# Design review: a minibinder for the FeoB G domain

The binder covers a mostly helical surface, with nonpolar side chains bordered by charged residues and loops, on the FeoB-type G domain of the Fe(2+) transport protein A/Fe(2+) transporter FeoB fusion protein from Porphyromonas gingivalis.

Target sequence: VIRVALIGNPNCGKTSIFNRASGAHEHVGNYSGVTVEAKEGLFRHGDYKIEIIDLPGTYSLSPYSPEELYIRQYLSEETRPDLVLNVVDTCNLERNLYLTLQLKEMGLPVVIALNMFDEFEKKGDTFDYPALSAMLGIPMVPTVGRTGQGLPELFDTLISIHEG

Starting 90-residue minibinder: MSEEERRDVERALRILRDVREILREFGGDPILRRAALAVIAAVLRDFGAAVFRGEEFFEELAELLEERRDQLSEGNEELFEEIERLIEEQ

Here is the predicted structure of the unmutated complex.
Amino acid sequence: VIRVALIGNPNCGKTSIFNRASGAHEHVGNYSGVTVEAKEGLFRHGDYKIEIIDLPGTYSLSPYSPEELYIRQYLSEETRPDLVLNVVDTCNLERNLYLTLQLKEMGLPVVIALNMFDEFEKKGDTFDYPALSAMLGIPMVPTVGRTGQGLPELFDTLISIHEG
Amino acid sequence: MSEEERRDVERALRILRDVREILREFGGDPILRRAALAVIAAVLRDFGAAVFRGEEFFEELAELLEERRDQLSEGNEELFEEIERLIEEQ
Repeated sequence: VIRVALIGNPNCGKTSIFNRASGAHEHVGNYSGVTVEAKEGLFRHGDYKIEIIDLPGTYSLSPYSPEELYIRQYLSEETRPDLVLNVVDTCNLERNLYLTLQLKEMGLPVVIALNMFDEFEKKGDTFDYPALSAMLGIPMVPTVGRTGQGLPELFDTLISIHEG
Repeated sequence: MSEEERRDVERALRILRDVREILREFGGDPILRRAALAVIAAVLRDFGAAVFRGEEFFEELAELLEERRDQLSEGNEELFEEIERLIEEQ
């Protein structure tokens, strides 16, 4: 079982990816509670079971709010995830990059979903994400969470990083 | 300072080094440039009061970075070394 934490800014489409992955393969019941609690989903991809842990949305890992403190503790504990899936709203990269770099500098394996990529392209925007990926050492996969485009490649990438 | 604060400062310094690399290699890309500059602002916001002693010192640094916006945007090595040094010394 590969344990993957979903992390991203509020409204980055993280929920759409969680629901699509969980609903497409296997759904482990969500635990409802206070807003700082994580939800879990489980599905199979290839020869692996993937457990997705849906953390609260955050703009940073600076220790200011209960949600940020919860996430920092979760990522630092013995039961921390195997990988972090950083879901980025590609149309708002300027608001998303700080969290990405904080995750990188914590030393956890990170894969980026460049989400809402269809909307990004419709705006006529582009940037050299393969080159940025190589510079940062962080795989980046375009996704459209609403439709599921890019999710199989994203999960292939997670497995590849897990295997080494 | 506490051990937790020390680790946060060290991480901030590494983030600033990441940003310098992004600006040097991708400073001609308006999307990546804007994102990198936003990270610098966020780092200073999170650590300004805790890292830079005195409100006057923080204000002076902010004014300097505004005046040297072009150098900051192009990842000027000397400017970034100065920023890192100031953060380390606080």

All structures here are computed, and each outcome comes from scoring a modelled interface rather than from measurement.

## The central helix and its charged border

Round 1 makes the replacement A35K in binder helix 2, where alanine rests against target L93, E94 and L97. Predicted binding is about the same, so the starting design remains the baseline. The lysine keeps target L97 and hydrogen-bonds to N96 and the N92 backbone, perhaps offsetting the lost packing.

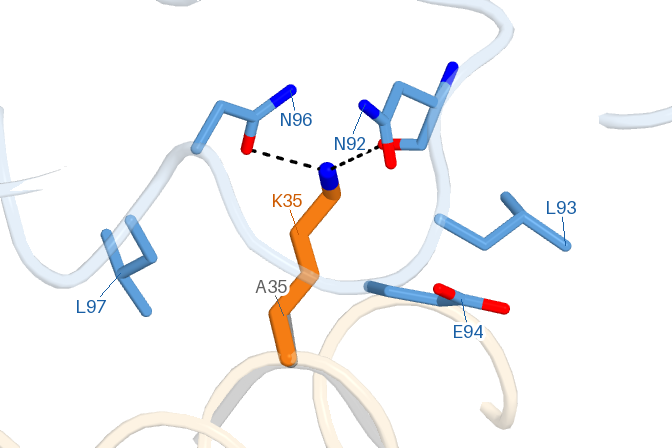
A35K beside target N92, L93, E94, N96 and L97, with the old side chain gray, the new one orange and the target blue. Only one of the repeated predictions is pictured each time, with dashes for its possible hydrogen bonds; some don't hold up in repeat predictions, and the text doesn't count them.

Round 2 combines D18I, V39A and E88R. Binder D18 touches target L101 and forms a salt bridge with K104 near E105; binder V39 meets target L97, Y98 and L101; binder E88 has no steady partner. The set is predicted to be tolerated, without gain, and is dropped. The salt bridge disappears and the alanine misses target L101, though opposing effects may be cancelling.

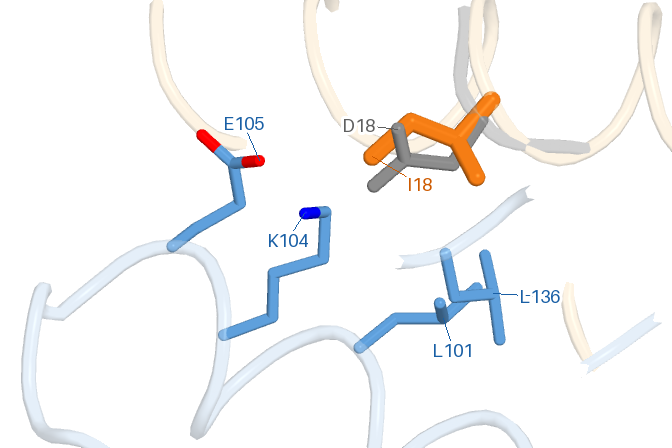
D18I among target L101, K104, E105 and L136.

Round 3 tries D18E at that salt bridge, F26M against target A131, L132 and M135, and A42N against target Y98. The design is level with the baseline by the score and is set aside. Each new residue retains its main partners, which may explain the tie.

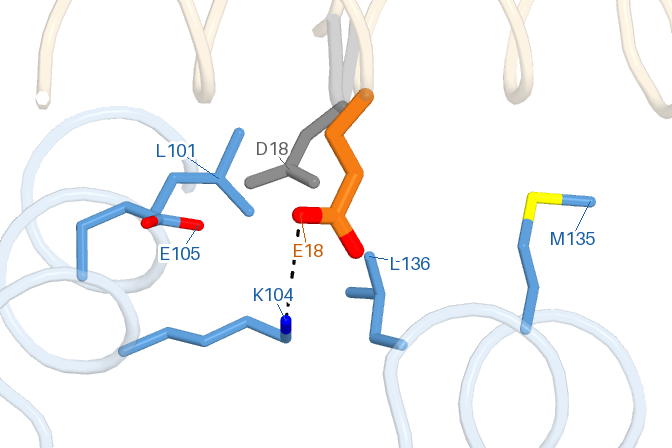
D18E with target L101, K104, E105, M135 and L136.

Round 4 isolates D18I, removing the aspartate paired with target K104. Predicted binding is slightly stronger, and this becomes the baseline. Isoleucine lies against target L101, K104 and E105, so added packing and relief of repulsion from E105 may just outweigh the salt bridge.

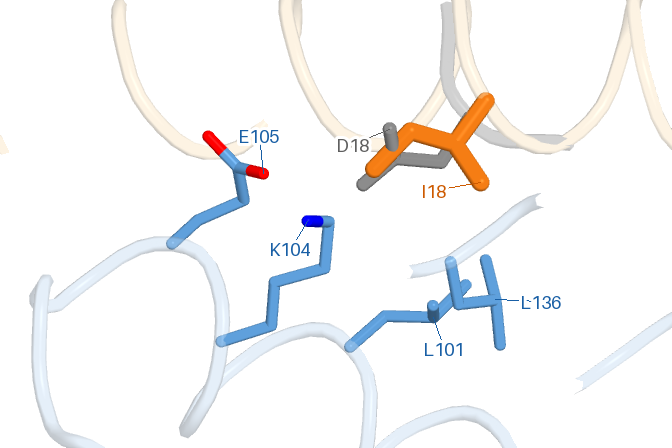
D18I facing target L101, K104, E105 and L136.

## The rim and the residues behind the interface

Round 5 brings together E21R, A42N and Q71H. The old glutamate touches target M135, the alanine touches target Y98, and the glutamine has no lasting contact. Performance in silico is essentially unchanged, and the baseline stays. The arginine adds a hydrogen bond to the target M135 backbone, with no evident net benefit.

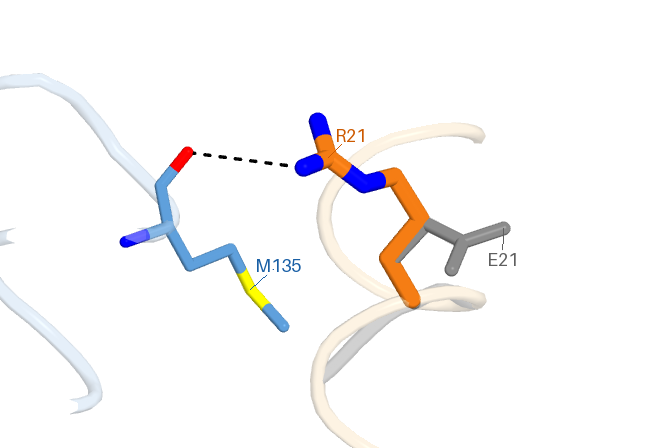
E21R next to target M135.

Round 6 pairs I40V in binder helix 2 with E88R in helix 4; neither original residue steadily touches the target. The pair is predicted to be advantageous and is carried forward. The new residues also stay off the target, but binder I31 gains target F127 and binder V43 regains target Y98. The helices may settle differently, although the contacts cannot show which replacement is responsible.

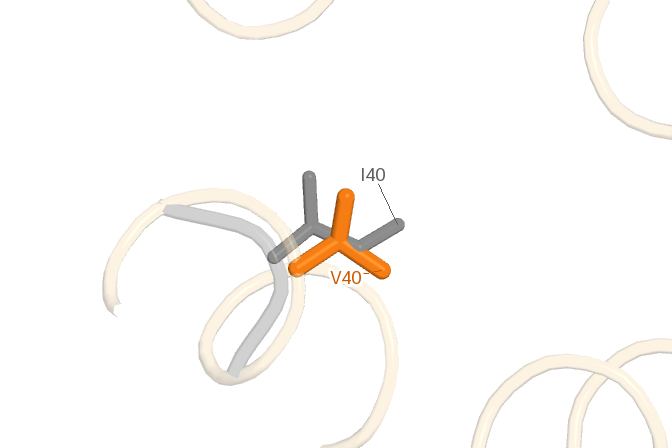
I40V, with no target residue near enough to draw.

Round 7 tests R14Y and D46E. The arginine holds target E105 by a salt bridge and a backbone hydrogen bond, while the aspartate hydrogen-bonds to target S62 and Y98. Predicted binding hardly moves, and neither is kept. Tyrosine leans on target K104 and E105 and glutamate preserves the aspartate's bonds, suggesting an even trade.

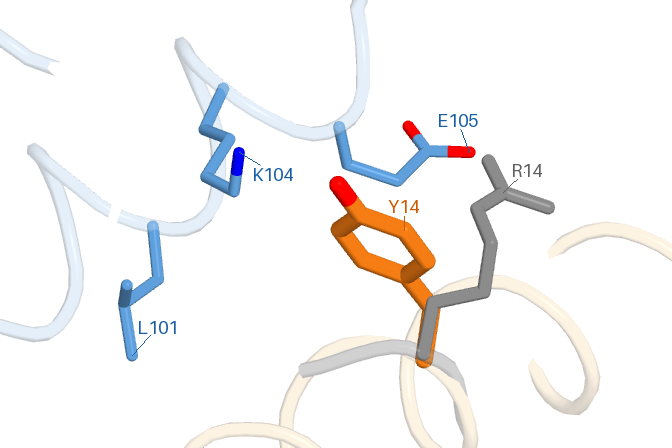
R14Y alongside target L101, K104 and E105.

## The Y98 patch and neighboring loops

Round 8 applies V39A alone, shortening a side chain that sits on target L97 and Y98. It underperforms heavily in silico, so valine stays. Alanine reaches only target Y98, probably leaving a gap in the nonpolar center. The accompanying replacements may have masked this cost in round 2.

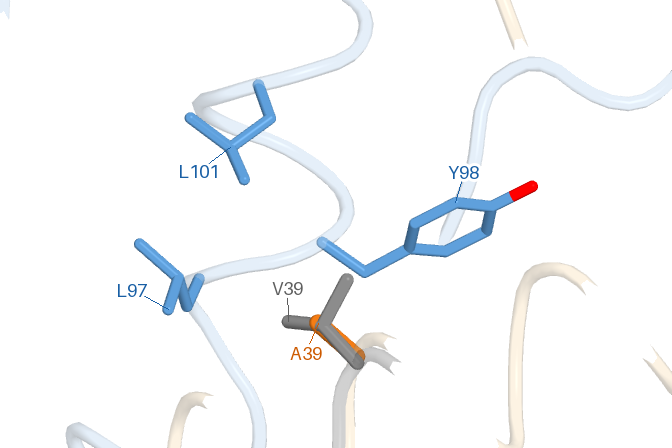
V39A opposite target L97, Y98 and L101.

Round 9 makes D8E and V43A. The aspartate bonds with target Y64 and R72, and the valine contacts target Y98. Predicted binding is weaker, and both are discarded. Glutamate keeps the salt bridge but loses the hydrogen bond to target Y64, while alanine only grazes Y98. Either loss could matter.

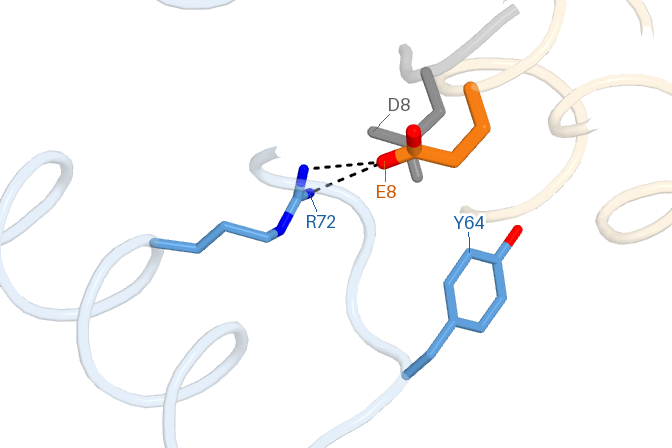
D8E near target Y64 and R72.

Round 10 introduces I31R, where isoleucine nestles among target L93, F120, D125 and F127, and V39M, over target L97 and Y98. The result is far inferior by the score and is not adopted. Arginine pairs with target D125 and hydrogen-bonds to the T90 and C91 backbones but leaves L93 and F127; methionine adds target L101. Burying a charge or crowding the center may cost more than these contacts return.

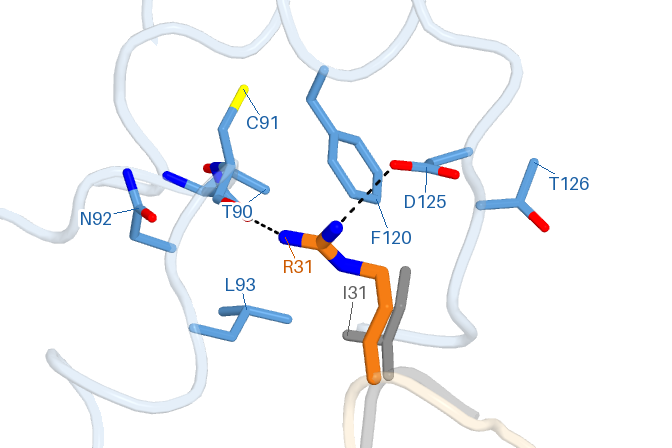
I31R amid target T90, C91, L93, F120 and D125.

## The face from L101 to M135 and its support

Round 11 combines I15T, I18D and E21L. Binder I15 touches target L101 and Q102, binder I18 touches target L101, K104 and E105, and binder E21 touches target M135. The design outperforms the baseline in silico and replaces it. Threonine keeps target L101, aspartate restores the K104 salt bridge and reaches L136, and leucine lies on M135. Leucine plausibly suits that nonpolar partner, but it is never tested alone, and the gain does not establish that undoing round 4 helps.

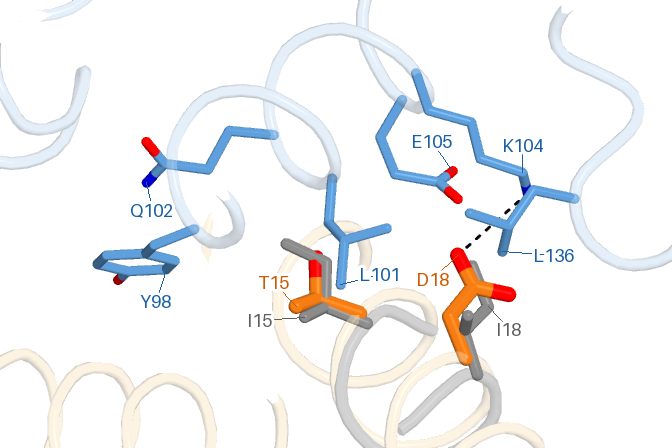
I18D and I15T with target Y98, L101, Q102, K104, E105 and L136.

Round 12 makes F26M, at the ring covering target A131, L132 and M135, and V43L, at the valine beside target Y98. The pair is predicted to be damaging and is dropped. Both keep their partners, but the hydrogen bonds from binder D8 to target Y64 and binder D46 to target S62 vanish. Altered side-chain shapes may shift how the binder sits.

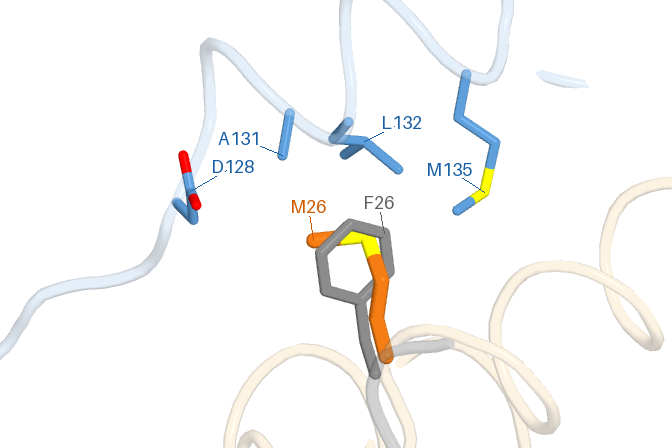
F26M against target D128, A131, L132 and M135.

Round 13 tries T15S, A35M and A42F. The threonine meets target L101, the first alanine meets target L93, E94 and L97, and the second meets target Y98. Predicted binding is much weaker, leaving the baseline in place. Serine and phenylalanine keep their partners, while methionine exchanges target E94 for F127. Added bulk may push helix 2 outward, though the tolerated lysine in round 1 argues against a simple size limit at binder position 35.

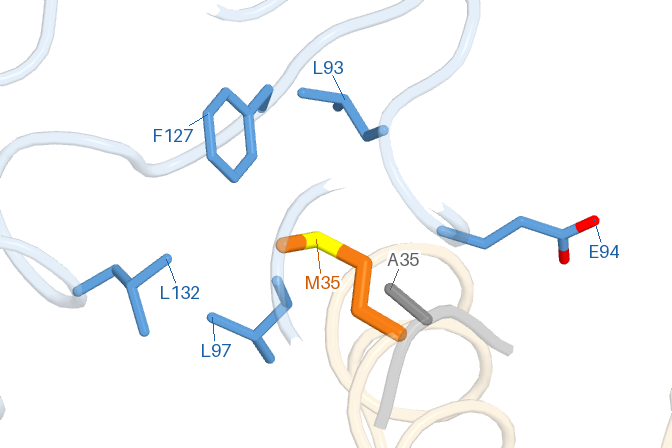
A35M surrounded by target L93, E94, L97, F127 and L132.

Round 14 places F57D in binder helix 3, where phenylalanine makes no steady target contact. The replacement is predicted to be severely damaging and is rejected. Aspartate finds no target partner either, and the small interface changes explain little. A charge here may disrupt the binder's own hydrophobic core.

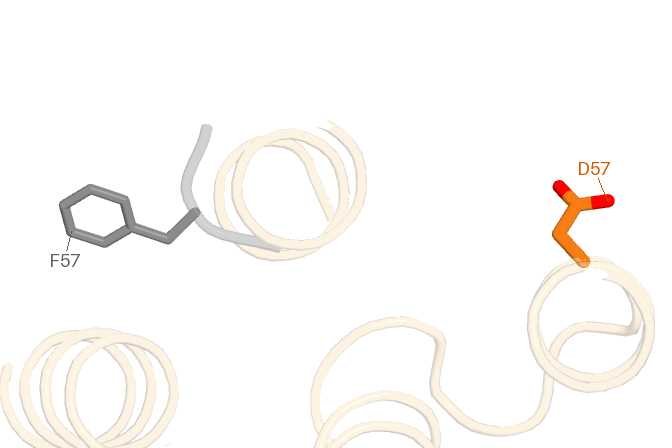
F57D, with the old binder laid onto the new pose and no target residue close enough to draw.

Round 15 changes helix 1 with D8V, D18W and I22R. The aspartates form the salt bridges to target R72 and K104, and the isoleucine rests on target L132. By the score this design is greatly inferior, and it is abandoned. Its placement on the target is too uncertain to assign contacts. Lost charge pairs, tryptophan's bulk and a charge facing leucine are all possible causes.

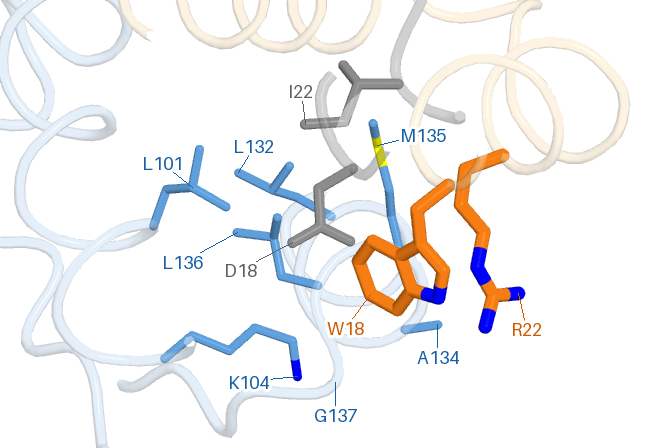
D18W and I22R with target L101, K104, L132, M135 and L136.

Round 16 pairs R11A with F26H. The arginine touches target E105 and M106 near the like-charged R72, and the phenylalanine spans target A131, L132 and M135. The variant underperforms in silico and is not kept. Alanine scarcely reaches target E105 and histidine retains only M135, so lost packing probably outweighs any relief of repulsion.

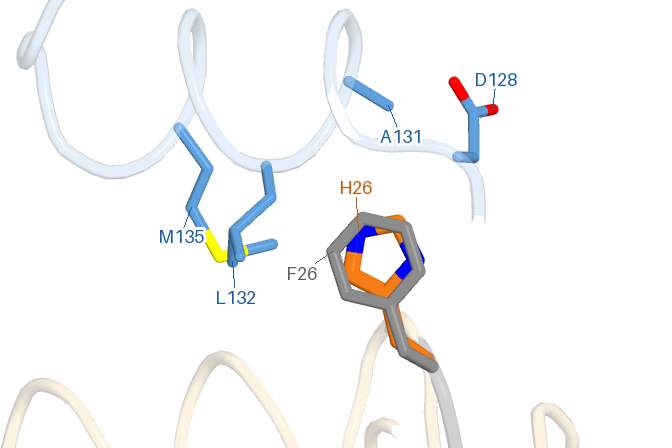
F26H beside target D128, A131, L132 and M135.

## The interface as a whole

The best design comes from round 11 and carries I15T, E21L, I40V and E88R, with position 18 back at aspartate. Its predicted binding is far stronger than the start's, and its interface is modelled with confidence.

Final sequence: MSEEERRDVERALRTLRDVRLILREFGGDPILRRAALAVVAAVLRDFGAAVFRGEEFFEELAELLEERRDQLSEGNEELFEEIERLIREQ

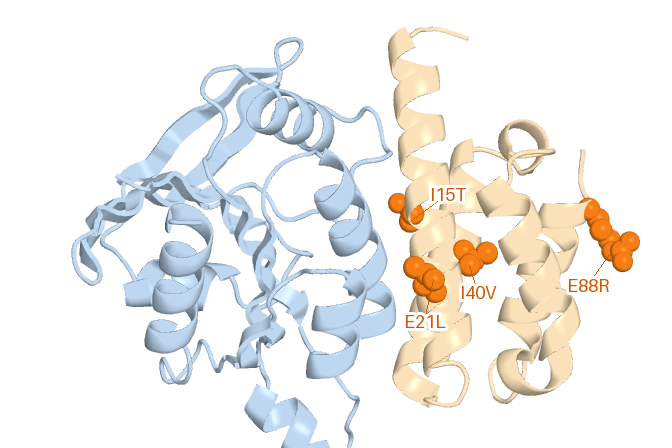
The final complex, with the target pale blue, the binder pale orange and side chains that differ from the start as orange spheres.

The predictions favor a closely fitted nonpolar center. Valine at binder position 39, against target L97 and Y98, has the most direct support. Combined replacements also suggest keeping binder V43 and a compact residue at 42 on target Y98, binder I31 by target F120, and binder L21, I22 and F26 over target L132 and M135.

Around that center, the favored design places binder D8 at target Y64 and R72, and an acidic residue at binder position 46 by target S62 and Y98. Binder position 18 accepts aspartate or isoleucine opposite target K104. Behind the interface, the predictions favor retaining binder F57 and the V40 and R88 pair. They argue against shrinking the central valines, enlarging several helix 2 residues together, or putting charges in place of binder I22, I31 or F57, even where new polar bonds appear.